A nanobody against an MPN domain-containing protein from Pontiella

The surface this nanobody covers on the Pontiella MPN domain-containing protein is mostly loops, flanked by helices and strands, and it mixes hydrophobic side chains with charges of both signs. All structures here are computed, and every verdict on binding comes from those models, not from measurement.

Target sequence: MVLRLETELMVRESEIDGTLITSPEHVENCLGELKSAAQECFCLLAINAKQRLIEKHIVSLGTLTSALVHPREVFRCLLMCSAASVILVHNHPSGDPAPSAEDIKITRQLVSAGEIMGIKVLDHVILGETALSLREAGLVKF

Starting nanobody: QVQLVESGGGLVQVGGSLRLSCVVSGSVSSDEIMGWYRQAPGKRREMVADITSDGGTEYAGSVKGRFTISRDNAKKTSYLQMNNVKPEDTGVYYCRLGGYIGYWGQGTQVTVSS

Predicted starting complex, target first:
């Protein structure tokens, strides 16, 4: 199930409007609070055609599965804010940023959907004690 | 195929001025954001300034009012005018082209001496 937040989080997201994200390290700095979250959180960083961050969406709480992080819900969020591209982010409460097989599977599914929808998935960054970029690690072709 | 070449770095006295240039070669859209970043020894690379193709600028708080970024879209060049430099401005300055997916230059050393 995808959760849509229309509360204090939406107000806080205005503070990051116009931010240019240039690296997985920048993602880590922007979302450092996820590193201490007790649950896995799947988050979208929506980016506009001028390459600026425009919204942050928390899509799911709890262990990531393809049933909980479905392209239908992800791209609904991205279309609503007119995103041109997106960075996928989630945390591993264990501290180990290594992706599970399910993380890889979900990522590939969303990359494929993004190609069809015209909203490019730029990366998937996993936040543990450090950040791991699936794109930089060569684990998924974006 | 895309290359970014910085120039203009060197030694400058505290309070002095220096102008950095970055020339982009290769097949690249003129719509890409351009920027300057810097890295002091033992520190993470940090944003200094960026500029959109239509001229919108952003600056790090530590350089606002002292540094000016500009660009010439026809020449595919960005400039960083550094005025009233301070010792904390010492570091390697890197040109950036693009947002999340982008290109870096090789860097040019700026050293501020008293």
């Amino acid at each position: 199930m995808v959760l849509r937040l229309e509360t204090e989080l939406m107000v806080r997201e205005s503070e990051i409007d116009g931010t240019l994200i240039t690296s997985p390290e920048h993602v880590e700095n922007c979302l450092g609070e996820l590193k201490s979250a007790a649950q896995e959180c799947f988050c979208l960083l929506a980016i506009n055609a001028k390459q600026r961050l425009i919204e942050k969406h928390i899509v799911s709480l709890g262990t990531l599965t393809s049933a909980l992080v479905h392209p239908r819900e992800v791209f609904r969020c991205l279309l609503m804010c007119s995103a041109a591209s997106v960075i996928l982010v989630h945390n591993h409460p264990s501290g180990d940023p290594a992706p599970s097989a399910e993380d890889i599977k979900i990522t590939r599914q969303l990359v494929s959907a993004g190609e069809i929808m015209g909203i490019k998935v730029l990366d998937h960054v996993i936040l543990g004690e450090t950040a791991l970029s699936l794109r930089e690690a060569g684990l998924v072709k974006f | 195929q895309v290359q970014l070449v910085e120039s203009g770095g060197g030694l400058v006295q505290v309070g002095g001025s220096l102008r950095l240039s970055c020339v982009v070669s290769g097949s690249v859209s003129s719509d890409e954001i351009m920027g300057w970043y810097r890295q002091a020894p033992g520190k993470r690379r940090e944003m200094v300034a960026d500029i959109t193709s239509d001229g919108g600028t952003e600056y790090a708080g530590s350089v606002k009012g002292r540094f000016t970024i500009s660009r010439d879209n026809a020449k595919k060049t960005s400039y960083l005018q550094m005025n009233n430099v301070k010792p904390e401005d010492t570091g390697v300055y890197y040109c950036r082209l693009g947002g999340y997916i982008g290109y870096w230059g090789q860097g040019t050393q700026v050293t501020v001496s008293s």

Numbering is sequential along each chain and follows no antibody scheme. Each mutant is made from, and compared with, the best design so far, called the incumbent. Mutations are always in the nanobody.

Mutant 1. Tyrosine goes in place of Gly99, a CDR3 residue whose backbone hydrogen-bonds to the target's Gln51. Predicted binding is weaker, and the starting design remains the incumbent. The model finds no reliable docking arrangement, so new contacts cannot be read. The loop may lack room for a ring here, or may need glycine's backbone freedom.

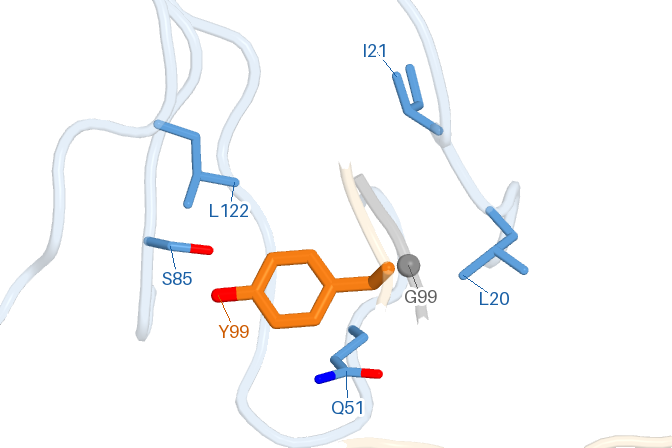
Tyrosine in place of Gly99 near target Ile21 and Gln51, with the old side chain gray, the new one orange and target residues blue. In every panel, a dashed line is a polar contact in that particular model; a bond that most other predictions lack is treated as absent in the text.

Mutant 2. This one has serine in place of Gly98 and tryptophan in place of Tyr100. Gly98 only grazes target Leu20 and Gln51. Tyr100 lies against target Ile21, Thr22, Ser23, Pro24, Ile87, Leu122 and Asp123, hydrogen-bonding to Asp123 and, backbone to backbone, to Ile21. The pair is predicted to destabilize the complex greatly and is dropped. No dependable pose emerges. Tryptophan may fit the tyrosine's site poorly, but either mutation could be responsible.

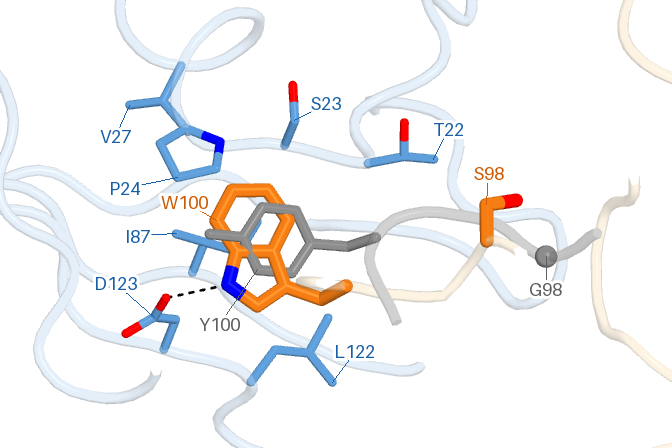
Tryptophan in place of Tyr100 and serine in place of Gly98, with target Pro24, Ile87, Leu122 and Asp123.

Mutant 3. Proline in place of Gly99 alters the backbone that bonds to target Gln51. The mutant is predicted to bind worse and is set aside. Its placement is uncertain. Proline restricts the backbone and has no amide hydrogen to donate, either of which could disturb this loop.

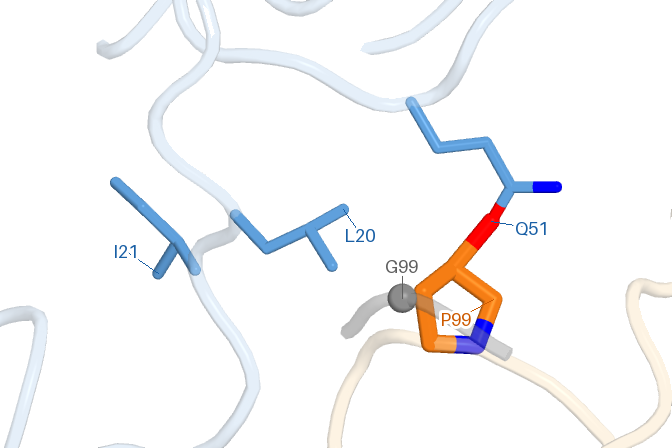
Proline in place of Gly99, with target Leu20, Ile21 and Gln51.

Mutant 4. Tryptophan in place of Glu58, a CDR2 residue that brushes target Arg52, comes with aspartate in place of the closely packed Tyr100. Predicted affinity is much lower, and the incumbent stands. The model cannot settle on a pose. Aspartate would remove the ring and put negative charge near target Asp123, although the tryptophan's share of the loss is unknown.

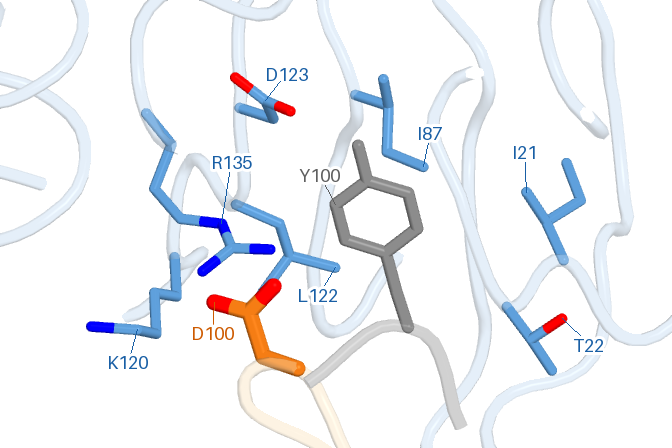
Aspartate in place of Tyr100, laid onto the earlier pose, with target Ile87, Leu122 and Asp123.

Mutant 5. Here lysine is in place of Thr52, which sits in CDR2 just within reach of target Arg52, and asparagine is in place of Tyr100, the ring against target Ile87 and Leu122. The mutant is predicted to bind far worse and is not kept. No trustworthy complex results. Lysine could repel the arginine, and asparagine probably cannot match the ring's packing.

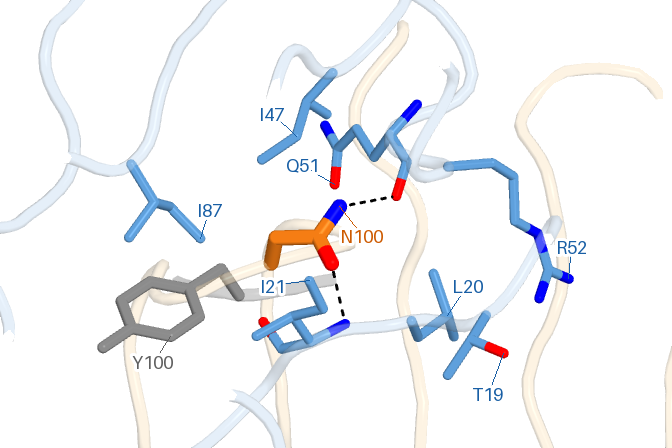
Asparagine in place of Tyr100, with target Leu20, Ile21 and Ile87.

Mutant 6. CDR2 takes asparagine in place of Thr52 and histidine in place of Glu58, both of which make only glancing contact with target Arg52. Predicted binding is stronger, and this becomes the incumbent. Both new side chains hydrogen-bond to the arginine, and the histidine also packs against it. In CDR1, Ile33 gains contact with target Gln51 while Glu32 loses its hydrogen bond to that residue. Neutral polar groups that reach the arginine seem to suit this spot, though the credit cannot be divided between them.

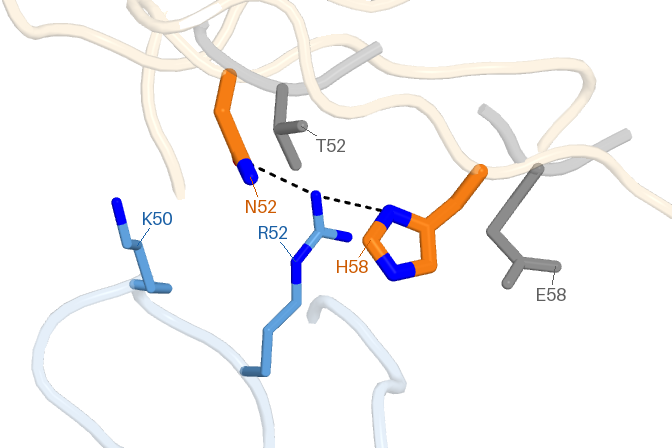
Asparagine in place of Thr52 and histidine in place of Glu58, with target Lys50 and Arg52.

Mutant 7. Valine in place of Gly99 and histidine in place of Tyr100 change both the residue bonded to target Gln51 and the ring beside target Asp123. Predicted affinity falls steeply, so the incumbent is unchanged. The docking is too uncertain to interpret. A branched side chain may crowd the loop, and histidine may be too small and polar for the tyrosine's site.

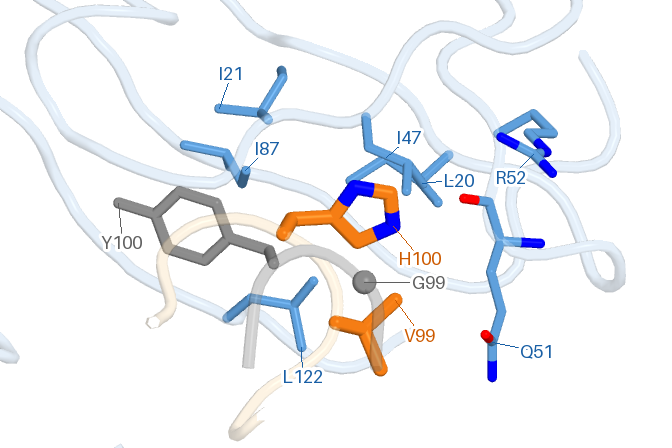
Histidine in place of Tyr100 and valine in place of Gly99, with target Ile21, Gln51, Ile87 and Leu122.

Mutant 8. Alanine goes in place of Thr57, a CDR2 residue with no consistent target contact, and leucine in place of Ile101, which rests on target Arg135 from CDR3. The pair is predicted to stabilize the complex and is carried forward. Leu101 reaches target Leu122 as well as Arg135, while Ala57 makes no lasting contact. Glu32 recovers its bond to target Gln51, but Ile33 stops packing on Gln51 and His58 on Arg52. Leucine, branching farther from the backbone, plausibly spans the site better, though an indirect effect of alanine remains possible.

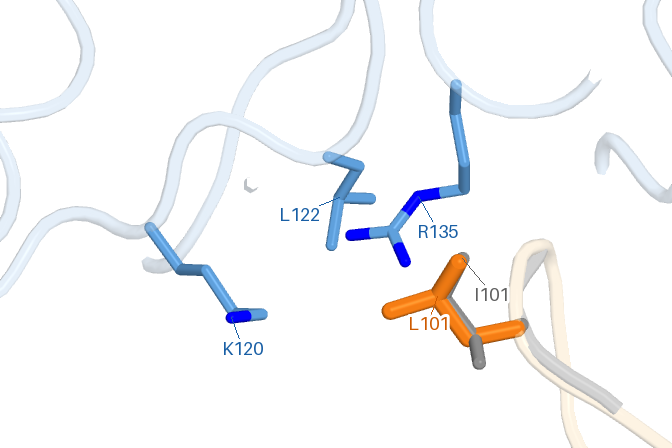
Leucine in place of Ile101, with target Lys120, Leu122 and Arg135.

Mutant 9. The mutation is proline in place of Ile33, which lies against target Leu20 and Arg52. Predicted affinity is much higher, and the mutant takes over as incumbent. Pro33 packs on target Leu20 and Gln51, and the nanobody's Asp50 now touches Leu20 too. The compact ring may let the surfaces sit closer while stiffening CDR1; the contact changes alone are modest for so large a gain.

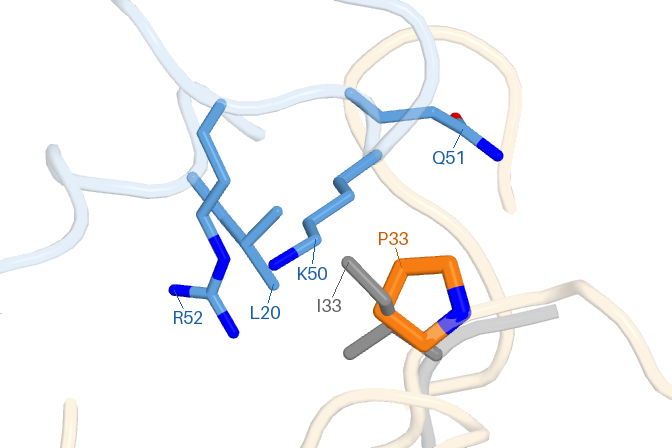
Proline in place of Ile33, with target Leu20, Gln51 and Arg52.

Mutant 10. Threonine in place of Gly99, the backbone partner of target Gln51, is paired with asparagine in place of Tyr100, which bonds to target Ile21 and Asp123. Predicted binding is far weaker, and neither mutation is retained. The model offers no convincing pose. The improvements elsewhere apparently cannot make up for altering these CDR3 residues together.

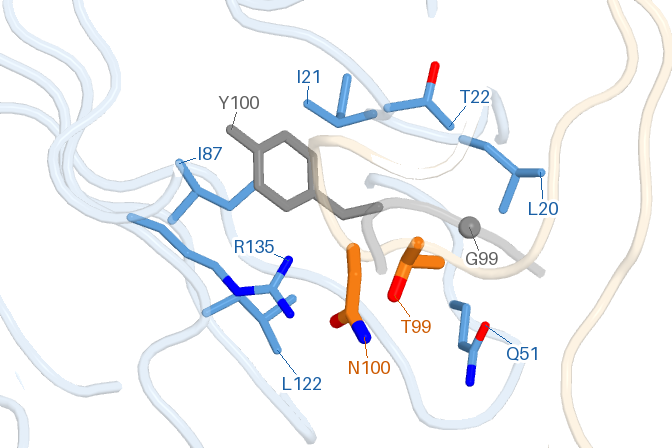
Asparagine in place of Tyr100 and threonine in place of Gly99, with target Ile21, Gln51, Ile87 and Leu122.

Mutant 11. Tyrosine goes in place of Asp50, the CDR2 residue that forms a salt bridge with target Arg52 and touches Leu20. This is predicted to destabilize the complex severely and is discarded. The nanobody docks differently, with Tyr50 against target Leu132, Glu136 and Ala137 and hydrogen-bonded to the backbone of Ser133. Losing the charge pair while adding bulk probably makes the original arrangement unfavorable.

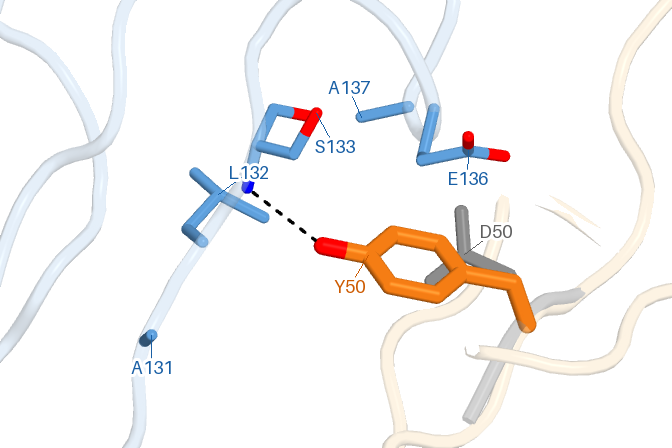
Tyrosine in place of Asp50, with the old binder laid onto the new pose, beside target Leu132, Ser133, Glu136 and Ala137.

Mutant 12. Alanine is in place of Pro33, which packs on target Leu20 and Gln51, and valine in place of Leu101, which packs on target Leu122 and Arg135. The mutant is predicted to bind worse, leaving the incumbent as it is. Ala33 still touches Leu20 and bonds to Gln51 through its backbone, but Val101 hardly reaches either partner. Hydrogen bonds from framework Arg44 to target Asn29 and from Gly99 to target Gln51 disappear. The smaller side chains probably loosen the fit, in unknown proportions.

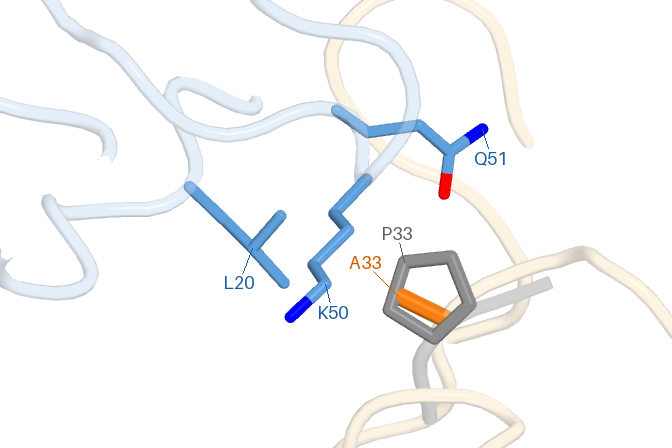
Alanine in place of Pro33, with target Leu20, Lys50 and Gln51.

Mutant 13. Valine in place of Gly98 adds a side chain where the nanobody skims target Leu20 and Gln51. Predicted affinity drops sharply, and the glycine stays. Val98 packs on Leu20, and Leu101 gains a backbone hydrogen bond with target Thr22 and contact with Glu136. However, Pro33 loses Leu20, Glu32 loses its bond to Gln51, and Arg44 no longer packs on target Glu25. The added bulk seems to push CDR1 off its site.

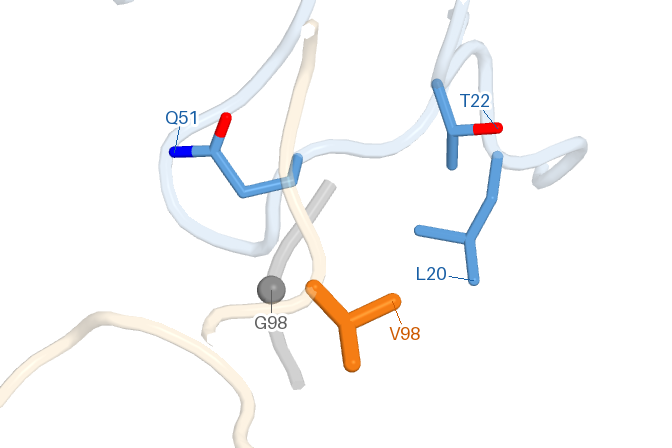
Valine in place of Gly98, with target Leu20, Thr22 and Gln51.

Mutant 14. Serine goes in place of Arg96, a CDR3 residue that packs on target Thr22 and bonds to its backbone, and isoleucine in place of Leu101, which spans target Leu122 and Arg135. Predicted binding is weaker, so both are left behind. Ser96 has no steady partner, and Ile101 keeps only Arg135. The nanobody's Trp104 now meets Thr22, but Arg44 loses its packing and salt bridge with target Glu25, and Asn52 loses a hydrogen bond it had acquired to target Asp17. Reduced reach at either mutated position could explain the decline.

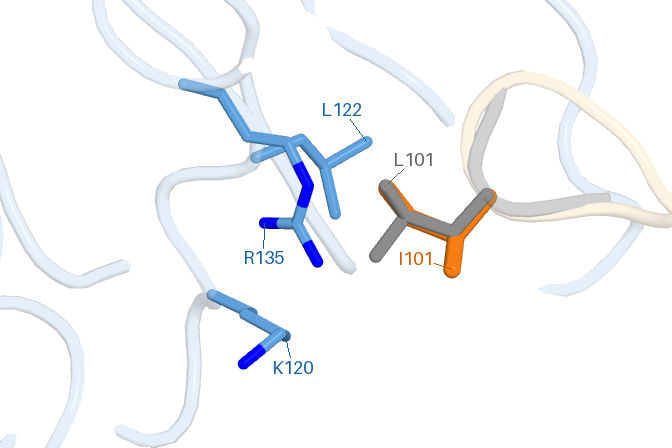
Isoleucine in place of Leu101, with target Lys120, Leu122 and Arg135.

Mutant 15. Leucine goes in place of Gly99, whose backbone bonds to target Gln51. The mutant is predicted to bind much worse and is not adopted. Leu99 packs on Gln51 without that bond, and Leu101 picks up target Glu136 and a backbone bond with Thr22. Tyr100 loses its backbone pairing with target Ile21, while Asn52 and His58 both lose hydrogen bonds to target Asp17. As the other substitutions here suggest, a side chain probably forces CDR3 out of position.

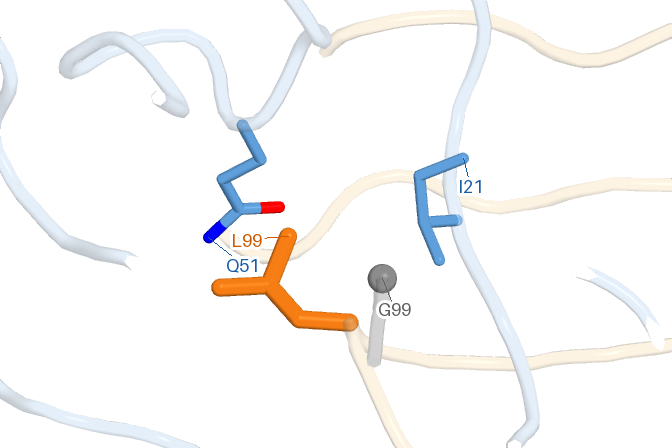
Leucine in place of Gly99, with target Ile21 and Gln51.

The best design overall is mutant 9, which carries Pro33, Asn52, Ala57, His58 and Leu101. Its interface is modelled with confidence, and it is predicted to bind far better than the start.

Final nanobody: QVQLVESGGGLVQVGGSLRLSCVVSGSVSSDEPMGWYRQAPGKRREMVADINSDGGAHYAGSVKGRFTISRDNAKKTSYLQMNNVKPEDTGVYYCRLGGYLGYWGQGTQVTVSS

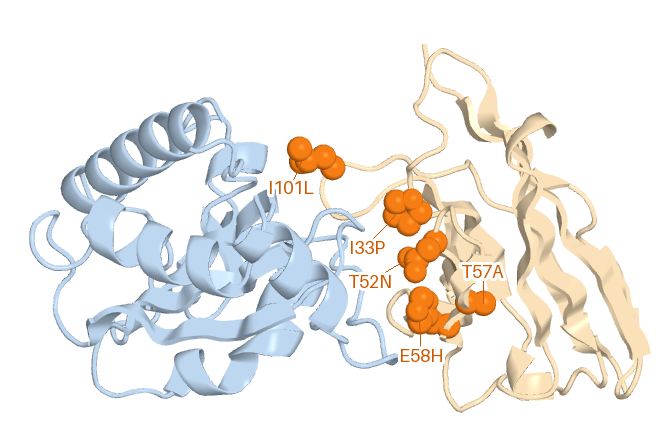
The final complex, with the target pale blue, the nanobody pale orange and the side chains that differ from the start as orange spheres.

The predictions favor a CDR3 that lies close against the target. Glycines at 98 and 99 are preferred, since valine at 98 and tyrosine, proline or leucine at 99 each lower predicted affinity alone. Tyr100 supplies a ring for the patch around target Pro24, Ile87 and Leu122, and a hydrogen bond to Asp123. Every mutant replacing it fares much worse, although each has a second mutation. Arg96 reaches target Thr22, and leucine at 101 covers target Leu122 and Arg135 more fully than isoleucine or valine.

Elsewhere, the models favor a compact proline at 33 against target Leu20 and Gln51, and neutral hydrogen-bonding side chains at 52 and 58 facing target Asp17 and Arg52. They retain nanobody Asp50 opposite target Arg52, along with the untested salt bridges from Asp54 to target Lys50 and from Arg44 to target Glu25. They argue against a bulky uncharged residue at 50, and against gaining local packing at 98 or 99 at the cost of neighboring contacts.